A glutamate on a helical stretch of the target, a DUF2470 domain-containing protein from Candidatus Kaiserbacteria bacterium, meets a tyrosine, a phenylalanine and an arginine of the starting nanobody at once. Around it lie a second glutamate, several threonines and an asparagine. Every structure and outcome here is computed, with no affinity measurement behind it.

Target: MEKAVLYKVKPGQWNTWKEWCTEINTTLREEAILTLEEEQVLHELALGFSLGDDQYVIGFMQGECLPANTAHEINQKHRNMREQCLEKIDYAETLYNIQR

Starting nanobody: QVQLVETGGGLVQPGGSLRLSCAASGFDFDESFMGWARQVPGKGLEWVSYIFDSGRIYYQDSVKGRFTISRDNAKSTVYLQMNSLKPEDTAVYYCATYGYDTTTRSPFLSWGQGTQVTVSS

Modelled complex:
Amino acid sequence: MEKAVLYKVKPGQWNTWKEWCTEINTTLREEAILTLEEEQVLHELALGFSLGDDQYVIGFMQGECLPANTAHEINQKHRNMREQCLEKIDYAETLYNIQR
Amino acid sequence: QVQLVETGGGLVQPGGSLRLSCAASGFDFDESFMGWARQVPGKGLEWVSYIFDSGRIYYQDSVKGRFTISRDNAKSTVYLQMNSLKPEDTAVYYCATYGYDTTTRSPFLSWGQGTQVTVSS
């Protein structure tokens, strides 16, 4: 299955969110990959874009997407960063999915 | 073309000090993440310290209080001052940067060639 969530970035939080994403993709990457294996997530990414003066994020996951283990510090920090930086707007609907 | 050139490695006795430098070119240094990772013999690569353009800094627990990261945006250079060196600090130290390619709109992580640090009696 796939899941995509649209978020709006809260005022003043774009740089804070980007720094967190940098850590996920660099210094925390191995730890993040281990959590994806545990959750049976095959692919996770976050996309960002601007619309007017506002910033938006699309969070995407593909796989079984089991619940995250909240005992892991990285998962706690990820939740805290989302709550601090992002406002959930809506879930995306899958219109088609083609894989090679 | 992104280039990262590390200098300042060498042989030092336990308790000694070294200062690593990483000269950067080919990207926007002033807005970049800069970091140091090390390859310990027989083990994987581990992050040691990093610094954001905002000035936010991280240190691995084993080096806190002994190592200091800094950046000089005017010289496009990041430094790692390593004090109270221990034998377990022996490793190849790599400079790294994280940036965005405006053509692909994708992130990239680039590495230097590394500099050897050996702490031995």

Numbering runs sequentially along each chain and follows no antibody scheme. The target's Glu23, just described, and Glu19 face CDR2, while its Thr22, Asn25, Thr26 and Thr27 are shared among the CDR loops and framework Trp47. Each mutant carries one swap in the nanobody and is compared with the reference, the best design so far.

The first mutant changes Tyr98 to Gln in CDR3. The tyrosine lies against the target's Thr22, Asn25 and Thr26 and hydrogen bonds to Asn25. The swap is predicted to be beneficial, and this mutant becomes the reference. Glutamine keeps the bond to Asn25, adds one to Thr22 and still touches Thr26, which the binder's Phe33 now reaches too. A flexible amide probably suits these small polar side chains better than a ring does.

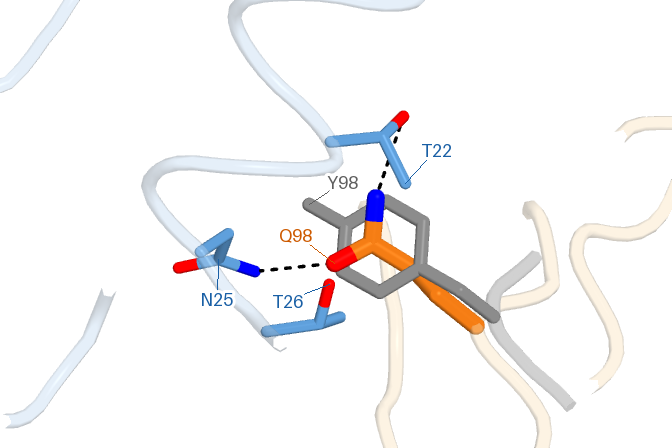
Tyr98 to Gln beside Thr22, Asn25 and Thr26, with the old side chain gray, the new one orange and target residues blue. Throughout, dashed lines are the polar contacts of just the one model drawn; a bond that most other predictions lack is treated as absent in the text.

In CDR2, Ser54 to Asp replaces a hydroxyl that hydrogen bonds to the target's Glu19. The modelled interaction gets much weaker. Although the binder's Trp47 gains a bond to the Thr26 backbone, the aspartate trades the serine's bond for likely repulsion from Glu19, which already has the binder's Asp53 nearby.

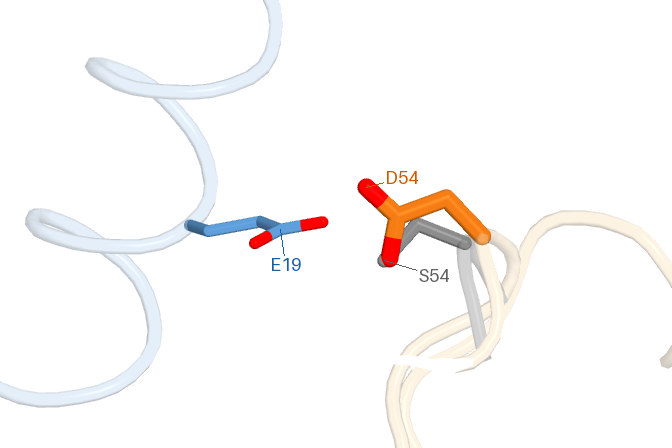
Ser54 to Asp, with the target's Glu19.

Phe33 to Ile alters the CDR1 ring that rests on the target's Thr22, Thr26 and Thr27. This is predicted to impair binding severely. The mutant cannot be placed reliably on the target, so its contacts are unknown; a shorter, branched side chain may be unable to span those threonines.

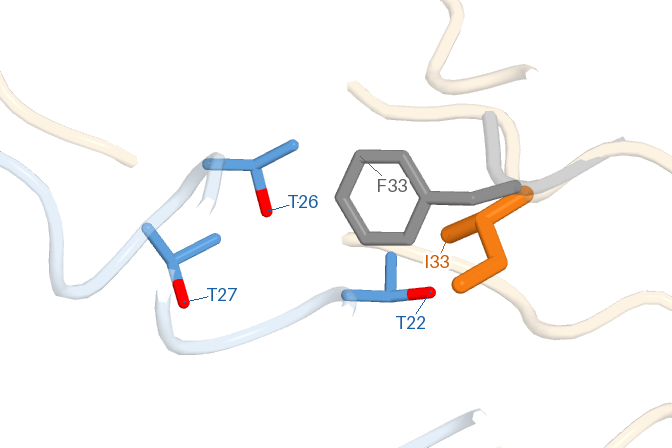
Phe33 to Ile, laid onto the reference pose, with the target's Thr22, Thr26 and Thr27.

Arg56 to Tyr changes the CDR2 residue that forms salt bridges with the target's Glu19 and Glu23. The mutant is expected to be a far weaker binder. Tyrosine touches and hydrogen bonds to Glu23, and the binder's Tyr50 gains a bond to Thr27, but Phe33 slips off Thr26. Neutral hydrogen bonds seem a poor substitute for a positive charge between the glutamates.

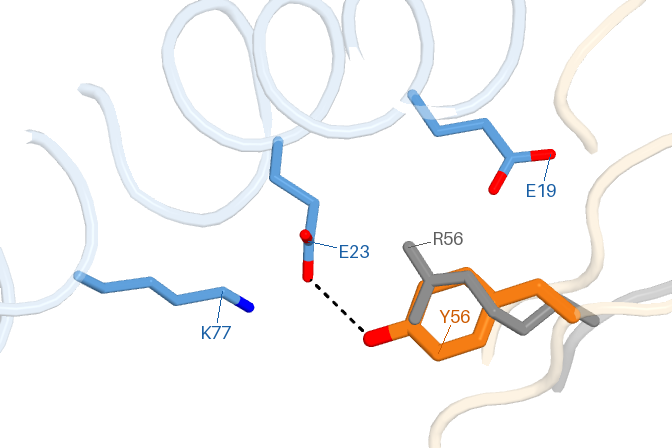
Arg56 to Tyr, with the target's Glu19, Glu23 and Lys77.

In CDR3, Leu109 to Met replaces a side chain that only grazes the target's Asn25 and Thr26. The swap is predicted to be neutral, and the reference keeps its leucine. Methionine settles against Thr26, which apparently is not enough to matter.

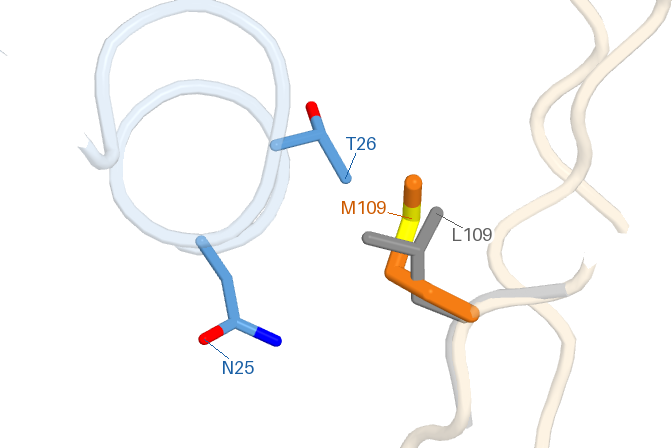
Leu109 to Met, with the target's Asn25 and Thr26.

Phe33 to Asn puts a small amide where the ring covers the target's Thr22, Thr26 and Thr27. The modelled interface deteriorates sharply, and no dependable binding arrangement emerges. With the isoleucine result, this suggests that neither hydrophobicity nor polarity alone replaces the broad aromatic face.

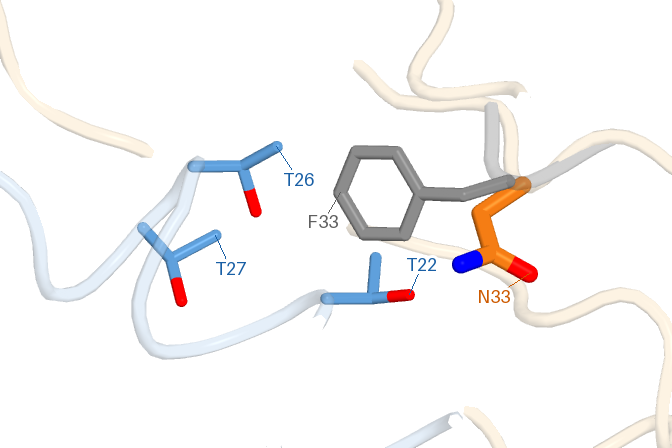
Phe33 to Asn, laid onto the reference pose, with the target's Thr22, Thr26 and Thr27.

Phe108 to Tyr adds a hydroxyl to a CDR3 residue that has no consistent contact with the target. The change is predicted to be deleterious. Tyrosine makes no lasting contact either, and the binder's Trp47 gains a bond to the Thr26 backbone, so the contacts do not explain the loss.

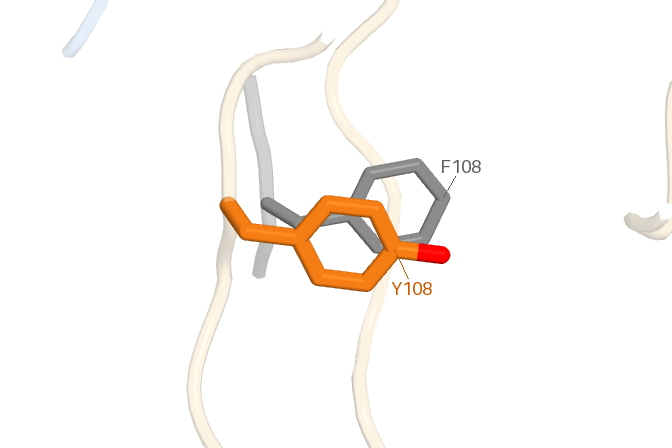
Phe108 to Tyr, with no target residue close enough to be drawn.

Phe52 to Tyr makes the same addition in CDR2, on a ring lying across the target's Glu19, Thr22 and Glu23. Here the modelled interaction gets much weaker. The new ring keeps Glu19 and Thr22 but leaves Glu23, and the binder's Tyr50 loses its hydrogen bond to that glutamate. Accommodating the hydroxyl may shift the ring and disturb its neighbor.

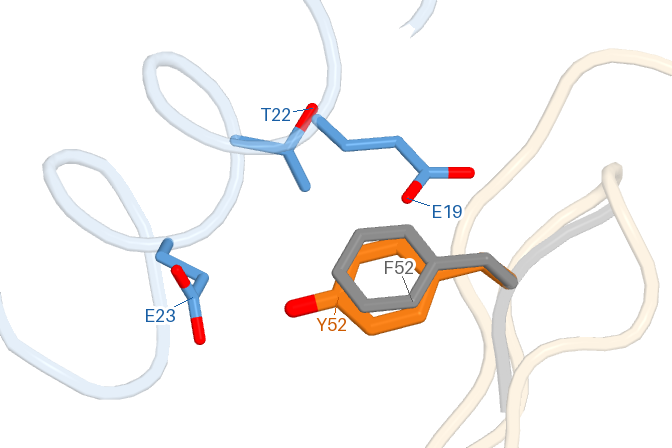
Phe52 to Tyr, with the target's Glu19, Thr22 and Glu23.

Leu109 to Ile rearranges the side chain that skims the target's Asn25 and Thr26. The modelled interface improves, and this mutant, carrying Gln98 and Ile109, becomes the reference. Isoleucine sits against both target residues, whereas methionine engaged only Thr26. Branching nearer the backbone plausibly puts bulk where this surface can meet it.

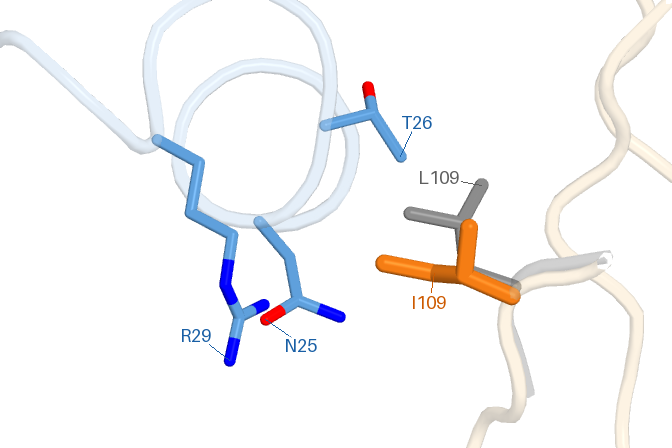
Leu109 to Ile, with the target's Asn25, Thr26 and Arg29.

Gln98 to Ser shortens the residue that hydrogen bonds to the target's Thr22 and Asn25 and leans on Thr22 and Thr26. The mutant is expected to be a weaker binder. Serine merely brushes the threonines, the bonds disappear, and the binder's Ile109 lets go of Asn25. Polarity seems of little use here without reach.

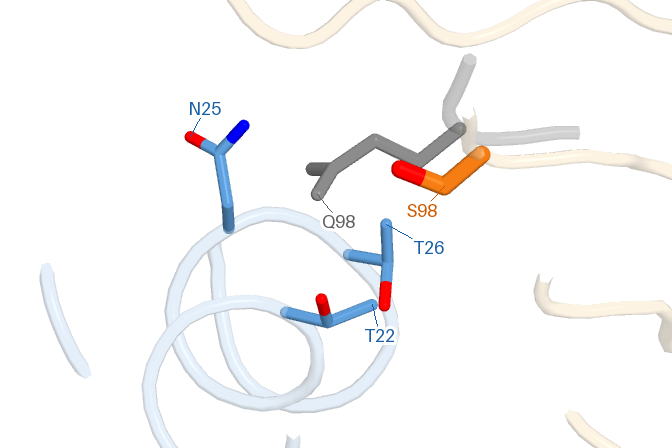
Gln98 to Ser, with the target's Thr22, Asn25 and Thr26.

In CDR2, Tyr50 to Phe removes the hydroxyl from a residue that hydrogen bonds to the target's Glu23 and rests on Thr27. This is predicted to impair binding greatly. The ring stays on Thr27, but the bond is gone and the binder's Ile109 loses Asn25. Since only the hydroxyl differs, its bond to Glu23 is probably an anchor.

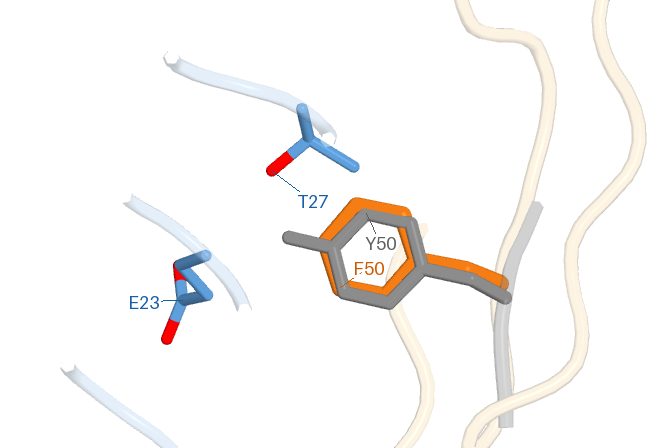
Tyr50 to Phe, with the target's Glu23 and Thr27.

Ile109 to Pro replaces the side chain seated against the target's Asn25 and Thr26. The modelled interaction gets weaker. Proline touches Thr26 and Arg29 but not Asn25, which instead hydrogen bonds to the backbone of the binder's Pro107. Proline's constrained backbone may reshape the loop at a cost these new contacts do not repay.

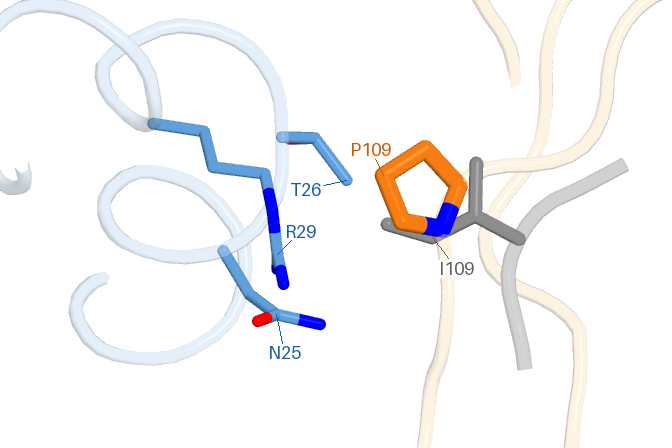
Ile109 to Pro, with the target's Asn25, Thr26 and Arg29.

Tyr50 to Leu removes both the hydroxyl bonded to the target's Glu23 and the ring beside Thr27. The swap is predicted to be strongly deleterious. Leucine still meets Thr27, now joined by the binder's Tyr58, but Phe33 loses Thr26, Phe52 loses Glu23, and Gln98 no longer bonds to Thr22. As with phenylalanine, the missing bond to Glu23 is a likely cause, here with wider loosening.

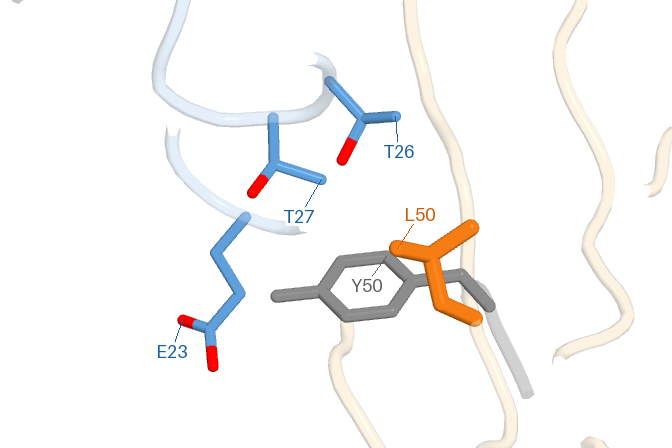
Tyr50 to Leu, with the target's Glu23, Thr26 and Thr27.

Ser54 to Asp is tried on the reference that now includes Ile109, where the serine still hydrogen bonds to the target's Glu19. The mutant is expected to be a much weaker binder, as before. Aspartate again sits near Glu19; this time the binder's Arg56 also loses its salt bridge to Glu23, and Ile109 loses Asn25. The same result in both backgrounds points to charge repulsion.

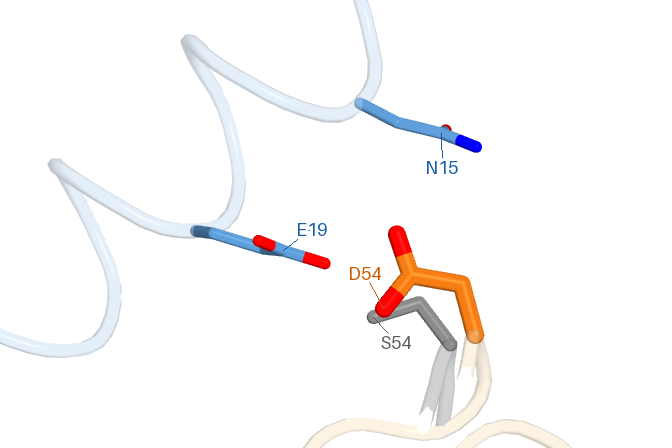
Ser54 to Asp, with the target's Asn15 and Glu19.

Gln98 to Leu puts a hydrocarbon in place of the amide bonded to the target's Thr22 and Asn25. The modelled interface deteriorates badly. Leucine touches Thr22, Asn25 and Thr26 without hydrogen bonding, and the binder's Pro107 contacts Asn25 while Ile109 no longer does. Together with tyrosine and serine, this suggests that the position needs both length and a hydrogen-bonding tip.

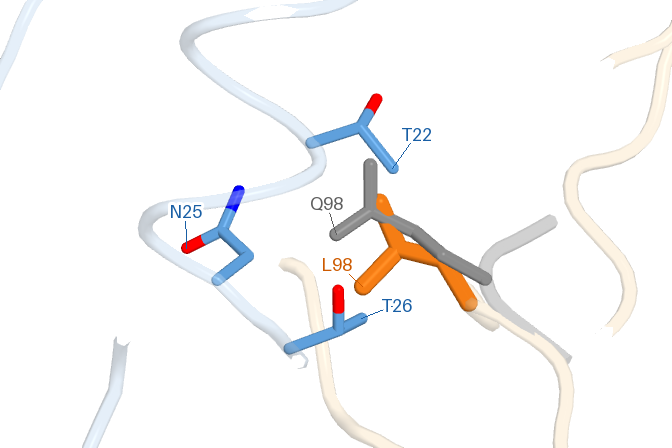
Gln98 to Leu, with the target's Thr22, Asn25 and Thr26.

Phe52 to Ser takes away the ring spanning the target's Glu19, Thr22 and Glu23. The predicted harm to binding is large, and no trustworthy placement is found. Serine presumably leaves this surface uncovered; given the tyrosine result, the position seems to need a ring with no added hydroxyl.

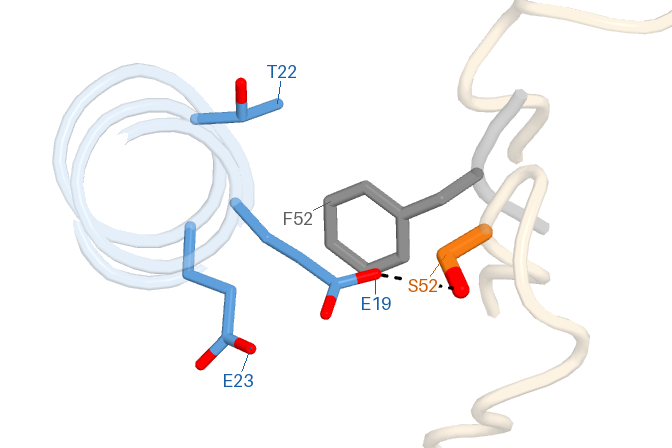
Phe52 to Ser, with the target's Glu19, Thr22 and Glu23.

The best design overall combines Tyr98 to Gln with Leu109 to Ile. It is expected to be a far stronger binder than the starting nanobody, although confidence in its modelled interface is only moderate.

Final nanobody: QVQLVETGGGLVQPGGSLRLSCAASGFDFDESFMGWARQVPGKGLEWVSYIFDSGRIYYQDSVKGRFTISRDNAKSTVYLQMNSLKPEDTAVYYCATQGYDTTTRSPFISWGQGTQVTVSS

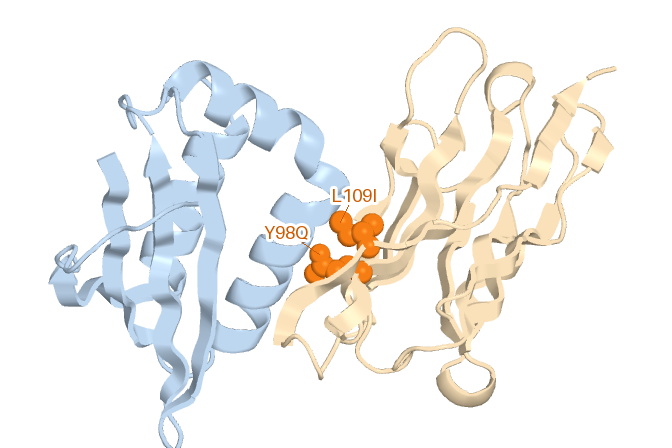
The whole final complex, with the target pale blue, the binder pale orange and the changed side chains, Gln98 and Ile109, as orange spheres.

Against the target's Glu19 and Glu23, the predictions favor a binder with hydrogen bond donors and positive charge: Tyr50 for Glu23, Ser54 for Glu19 and Arg56 for both. They favor phenylalanine at binder positions 33 and 52, covering the target's threonines and the flanks of its glutamates. Near the target's Thr22, Asn25 and Thr26, they favor a long amide at binder position 98 and a beta-branched hydrophobic side chain at 109. Trp47 also lies on Thr26 and Thr27 but remains untested.

The predictions argue against adding negative charge beside the target's Glu19. In the binder, they disfavor losing the Tyr50 hydroxyl or the Arg56 charge, shrinking the rings at 33 or 52, and adding a hydroxyl to Phe52 or Phe108. A short or purely hydrophobic residue at 98 and proline at 109 are also expected to weaken binding.